# Sequence changes in a minibinder against a Streptomyces helix-turn-helix protein

The target was a helix-turn-helix protein from Streptomyces, possibly a single domain of it.

Target sequence: MGDQVWEDGDMRAEKPRSYVIEGQWPYAVLDEEAPVAAHYGQEVALRVAEAMKLRGLTQEALARRADLGQVTISRVLQGEVYPDLVTLAKLEQALRADVYPTGLYRVHE

Starting binder sequence: SSYTAEEVNGKIKDLKLELEKKGLKIISIMVGGKKYVSLSFYDEEADQLKSAYIFGIDDLDELIEEIKKEAEKLIEELEEQQ

Computed backbone of the complex, before any changes:
Amino acid sequence: MGDQVWEDGDMRAEKPRSYVIEGQWPYAVLDEEAPVAAHYGQEVALRVAEAMKLRGLTQEALARRADLGQVTISRVLQGEVYPDLVTLAKLEQALRADVYPTGLYRVHE
Amino acid sequence: SSYTAEEVNGKIKDLKLELEKKGLKIISIMVGGKKYVSLSFYDEEADQLKSAYIFGIDDLDELIEEIKKEAEKLIEELEEQQ
Repeated sequence: MGDQVWEDGDMRAEKPRSYVIEGQWPYAVLDEEAPVAAHYGQEVALRVAEAMKLRGLTQEALARRADLGQVTISRVLQGEVYPDLVTLAKLEQALRADVYPTGLYRVHE
Repeated sequence: SSYTAEEVNGKIKDLKLELEKKGLKIISIMVGGKKYVSLSFYDEEADQLKSAYIFGIDDLDELIEEIKKEAEKLIEELEEQQ
């Protein structure tokens, strides 16, 4: 860690949508310096939305099926959080869909 | 040579029809900039939405061939579920 002179050098991840430089989340271009996790968050949002459309589910209905708060689903879709493992597993199970973008790191090496 | 998402989508439309004739129900083929393609398909027997990625292809003809290879692999996997 740098010392106290580096506030901008913090290694904390900002929320995924904070890295948008062009377009509108989740159909957006992220900053070149965005951490790989932000790209994962973007793809998760896209996949959840796509699966909801396939299944005809509202956020409220998905929340009930997945045993998650509707706010949690909204935050995942809007890029306001990095979903944790439990959230991802519940979403995949409820949607019967691949939500985690396996292998995405390959394009961000 | 470079290509746009519109050019890719225009050439993929016929590919999607071709693959659907072989039994692969494609929901979407999405281009993530110039870096990857996300292939999403619905497995009716499992009632699952599955996805695959094709990475690192700058040449459109190679991209089309890699999509076909991935689709053949997925078709084989679906047949093995029988």

All structures and binding effects described here were computed, and none was measured.

## The first and second strands

The first variant, I29F+E45N, was predicted to be beneficial and became the parent sequence. Neither position 29, in the binder's first strand, nor position 45, in a loop, touched the target steadily before or after. Elsewhere, binder K34 came to rest against target H108, and binder Y53 against target T102. The benefit may therefore have been indirect, and it could not be assigned to either mutation.

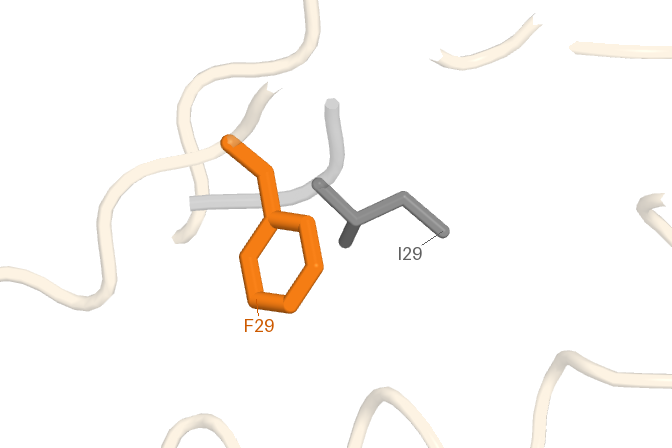
I29F, with the old side chain in gray and the new in orange; target residues, blue in these close-ups, were too distant to be drawn here. The close-ups each come from a single predicted structure, whose polar contacts are dashed; the description keeps to bonds found in a majority of the models.

For Y36L, the predicted effect was negative, and the parent was kept. The tyrosine, in the second strand, had lain against target L104 and V107. Leucine reached only V107, and binder K34 lost its contact with target H108. A broad aromatic ring probably covered this nonpolar patch better than a shorter, branched side chain.

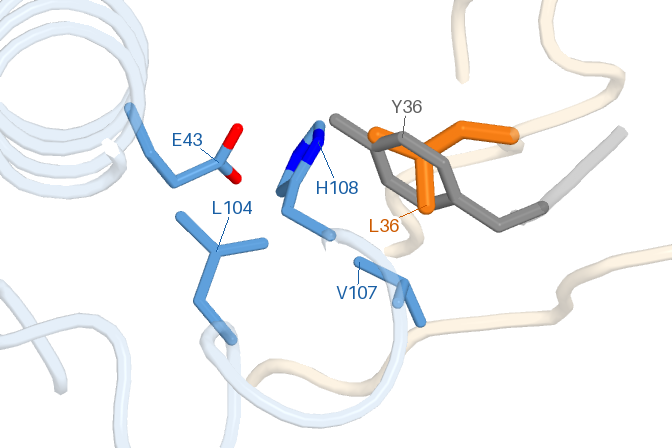
Y36L beside target E43, L104, V107 and H108.

## Around the loop between the second and third strands

S28Q+Y42D+L49Y was predicted to be strongly deleterious and was discarded. No reliable binding arrangement emerged. In the parent, binder S28 had no lasting contact, Y42 leaned on target L54, and L49, in the third strand, sat against target A51 and A97 while pairing its backbone with R96 and D98. A charge beside L54 or a bulky ring near the alanines could each have been disruptive, but the mutations were not separated.

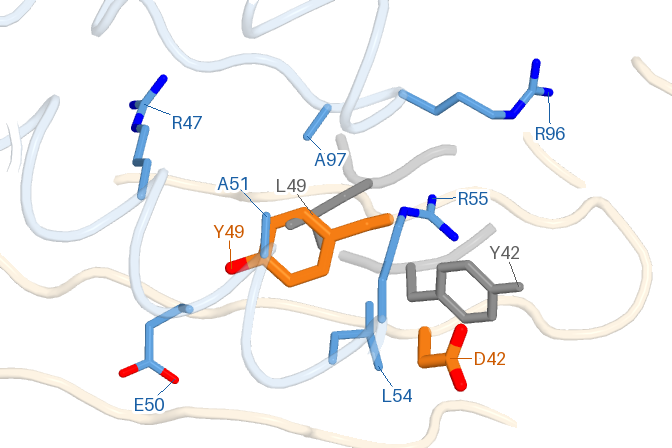
L49Y and Y42D near target A51, L54, R96 and A97.

I27A+S28P+L49F also had a strongly negative predicted effect and was dropped. Again the binder could not be placed with confidence. Alanine removed most of a first-strand side chain that had touched target E50 and L54, proline removed a backbone hydrogen-bond donor from that strand, and phenylalanine enlarged position 49. This and the preceding variant both put a ring at 49, but both also altered 28, leaving the cause open.

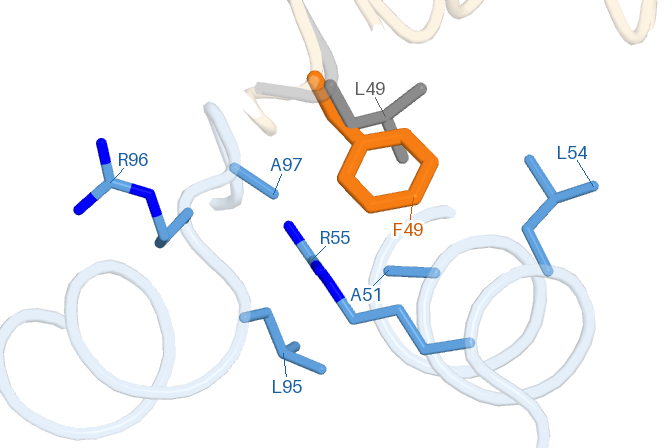
L49F near target A51, L54, R96 and A97.

D47Q was predicted to be strongly deleterious, so the parent stood. The loop aspartate had formed a salt bridge with target R55 and backbone hydrogen bonds involving R55 and R96, whereas glutamine only grazed these arginines. Binder A46 and L49 lost their backbone bonds to target R96, and L49 left target A51. New contacts, including one from binder Y36 to target E43, did not compensate. The short, charged side chain appeared to hold the surrounding loop in place.

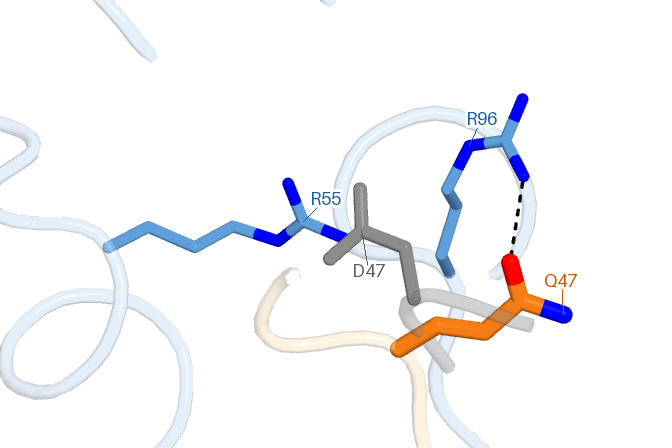
D47Q beside target R55 and R96.

The predicted effect of A46E+D47Q was likewise strongly negative, and it was rejected. Binder A46 had made a backbone hydrogen bond to target R96, but this variant yielded no dependable complex. Supplying a carboxylate one position earlier evidently did not make up for losing the aspartate.

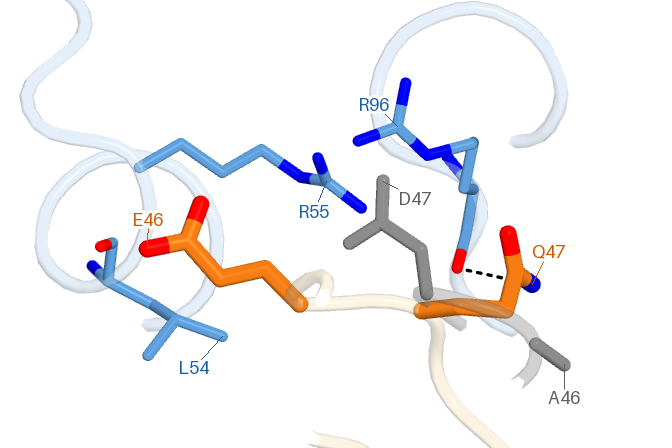
A46E and D47Q near target L54, R55 and R96.

## The loop at position 55 and the adjoining strands

F55K was predicted to be beneficial and was adopted as the parent. The binder's phenylalanine had lain against target R106; the lysine lay against V107, and the whole binder shifted. Binder K25 and A46 now touched target L54, A46 moved its backbone hydrogen bond from target R96 to R55, and D47 gave up its backbone bonds to both arginines. The gain plausibly arose from this reseating more than from the lysine's own contact.

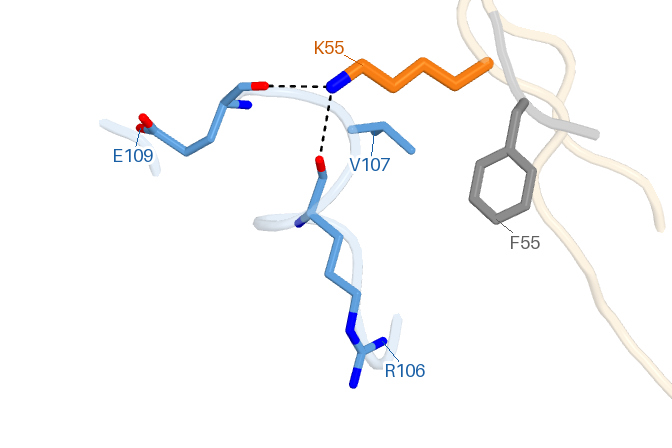
F55K near target R106, V107 and E109, with the old binder superimposed on the new pose.

A5V+V31H+Q48M had a positive predicted effect, and all three mutations were carried forward. Position 5, in the binder's first helix, stayed out of contact. In the first strand, V31 had rested on target Q42 and L46, while histidine hydrogen-bonded to E43. Loop residue Q48 by now paired its backbone with target R96 and lay against A97 and D98, much as L49 had earlier. Methionine preserved these contacts, losing only a hydrogen bond to the D98 backbone. Binder F29 also gained contact with target Y27. The new polar bond or the more hydrophobic side chain at 48 may have helped, but neither was tested alone.

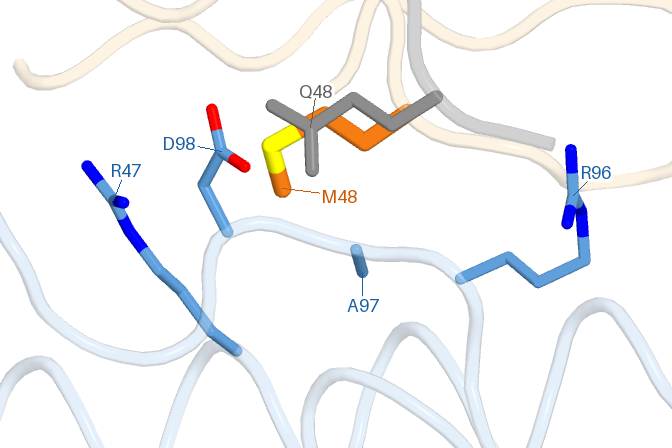
Q48M beside target R47, R96, A97 and D98.

H31R+D47R was predicted to be highly deleterious and was not retained. Arginine at binder position 31 engaged target Q42 in place of E43. Arginine at 47 still touched target R96 but lost the aspartate's salt bridges to R55 and R96, and binder A46 came away from target L54. A positive charge beside two arginines was a likely liability, although position 31 may have contributed.

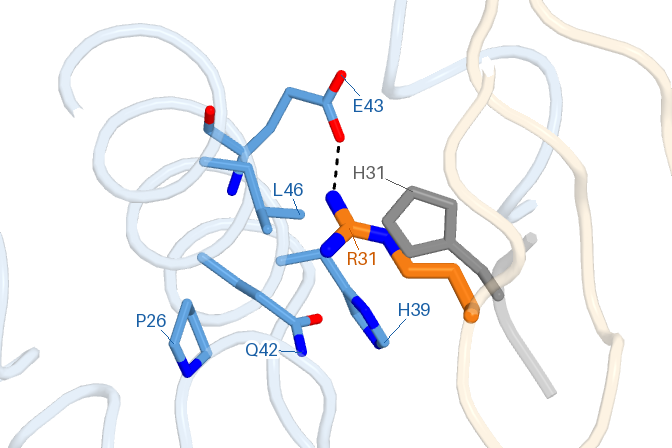
H31R near target Q42, E43 and L46.

K55R was predicted to be neutral, and the lysine stayed. The binder's arginine kept the contact with target V107 and added a hydrogen bond to the backbone of R106, with no evident advantage. Either long, basic side chain seemed to suit this position.

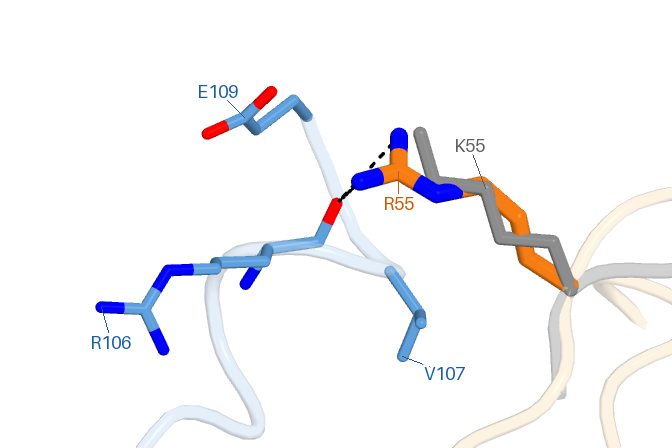
K55R beside target R106, V107 and E109.

## Contacts with the target's arginines and flanking surfaces

For F29S+D47E, the predicted effect was negative, and the parent was unchanged. Binder F29 had by this stage settled against target Y27, L46 and E50, whereas serine scarcely reached L46. Glutamate at 47 kept the salt bridge to target R96 but not to R55. Binder H31 gained contact with target L46, and Y36 with E43, without offsetting these losses. Both the missing ring and the longer acidic side chain may have mattered.

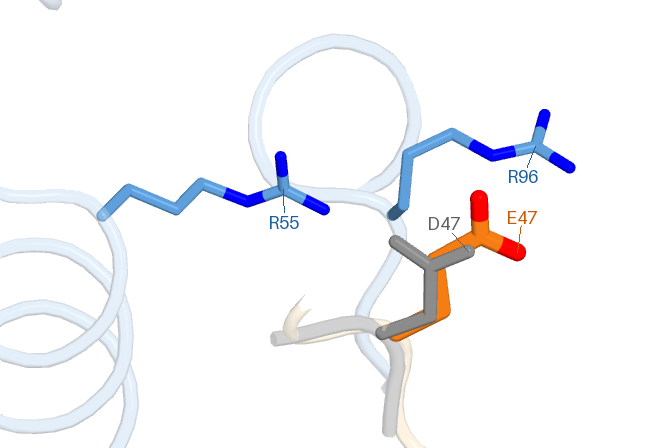
D47E beside target R55 and R96.

K16M+D47N+K69E was predicted to be deleterious and was set aside. Positions 16 and 69, in the binder's helices, had no steady contact in either form. Asparagine at 47 hydrogen-bonded to target R55 and touched R96 but, being uncharged, formed no salt bridge. This was the most visible explanation, though indirect effects of the helix mutations could not be excluded.

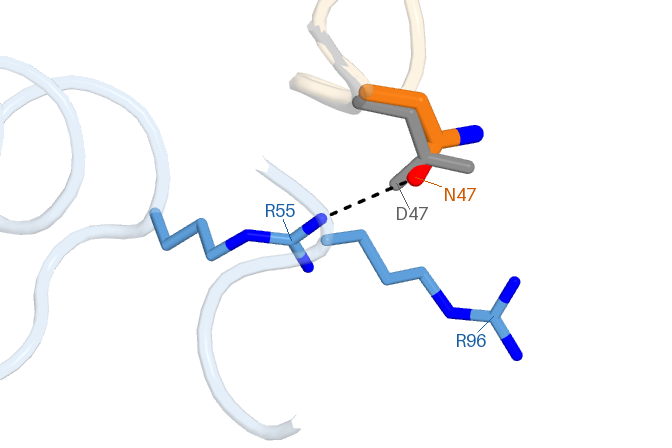
D47N beside target R55 and R96.

Y42H+A46M+M48I had a strongly negative predicted effect and was abandoned. Binder H42 and M46 still touched target L54, and M46 kept the backbone bond to R55 while no longer packing against it. Isoleucine at 48 retained only target A97, losing D98 and the backbone pairing with R96. Binder F29 also left target Y27, although H31 reached L46 and Y36 reached E43. Branching near the backbone may have fitted position 48 poorly, but the accompanying mutations prevented a firm assignment.

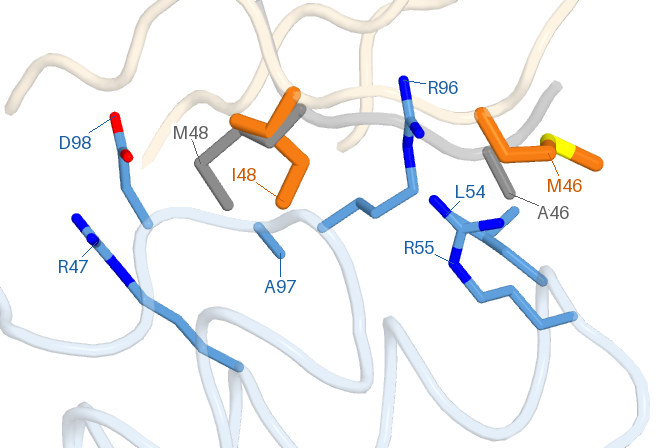
A46M and M48I near target L54, R55, R96, A97 and D98.

A46S was predicted to make no appreciable difference, so alanine was kept. Serine maintained the backbone hydrogen bond and packing with target R55 but no longer touched L54. That contact seemed dispensable when the binder's side chain remained small.

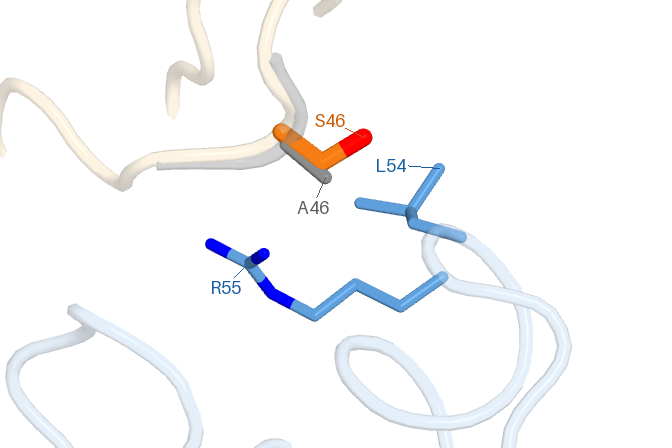
A46S beside target L54 and R55.

A46S+M48L was predicted to be strongly deleterious and did not replace the parent. Binder S46 retained only its backbone bond to target R55, while leucine at 48 reproduced methionine's contacts with target R96, A97 and D98. Since A46S alone had been neutral, M48L was implicated, by itself or together with the serine. The contacts did not explain so large a change; the flexible, unbranched methionine may simply have fitted better.

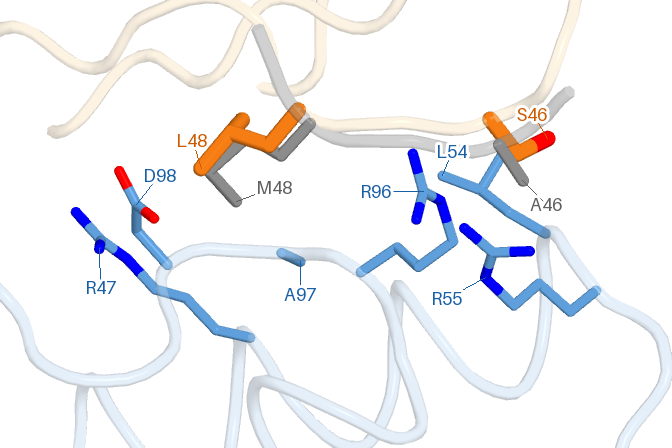
A46S and M48L near target L54, R55, R96, A97 and D98.

The predicted effect of K34E+Y36Q+D47G was strongly negative, and the parent was retained. No credible docked structure was obtained. Binder K34, in a loop, no longer had a steady contact, but Y36 had covered target L104, V107 and H108 and hydrogen-bonded to H108, and D47 had bridged target R55 and R96. The variant thus removed two side chains whose individual replacement had already been unfavorable.

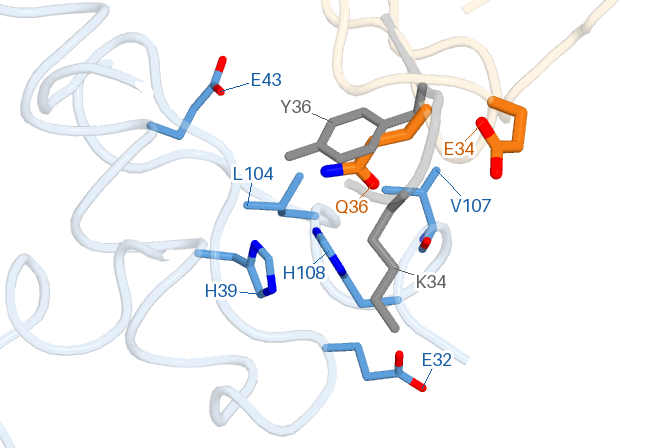
Y36Q and K34E near target E43, L104, V107 and H108, with the variant superimposed on the parent's pose.

## The resulting interface

The best design carried A5V+I29F+V31H+E45N+Q48M+F55K. It was predicted to be far better than the starting binder, with a confidently modelled interface.

Final binder sequence: SSYTVEEVNGKIKDLKLELEKKGLKIISFMHGGKKYVSLSFYDENADMLKSAYIKGIDDLDELIEEIKKEAEKLIEELEEQQ

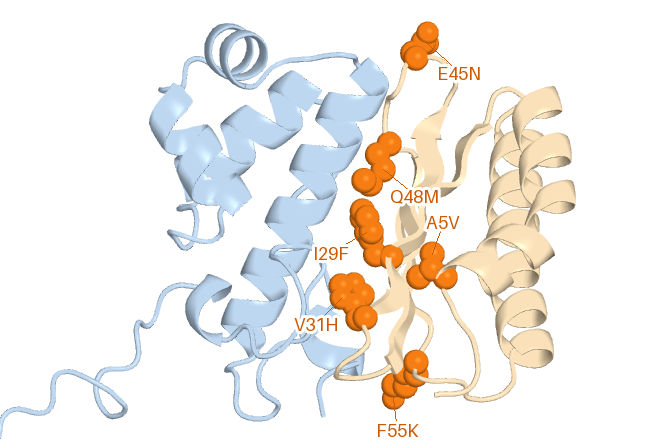
The final complex, with the target in pale blue, the binder in pale orange and side chains that differ from the start as orange spheres.

The predictions favored a binder with aspartate at 47, facing target R55 and R96, and tyrosine at 36, covering target L104, V107 and H108. They favored lysine or arginine at 55 beside target V107, a small residue at 46 against target R55 and, less directly, methionine at 48, with its backbone paired to target R96.

With weaker evidence from combined mutations, they also supported phenylalanine at 29 over target Y27, L46 and E50, and histidine at 31 bonded to target E43. Binder K25, I27 and Y42 lined target E50 and L54. Binder S38 bonded to target E43, S51 and Y53 bonded to R47, and Y53 also lay along P101 to L104, although none of these was tested alone.

The predictions argued against neutralizing, reversing or lengthening the acidic side chain at 47, removing the ring at 36, or placing a branched hydrophobic residue at 48. Aromatic residues at 49 and substitutions at 28 or 42 also warranted caution, having appeared only in strongly unfavorable combinations.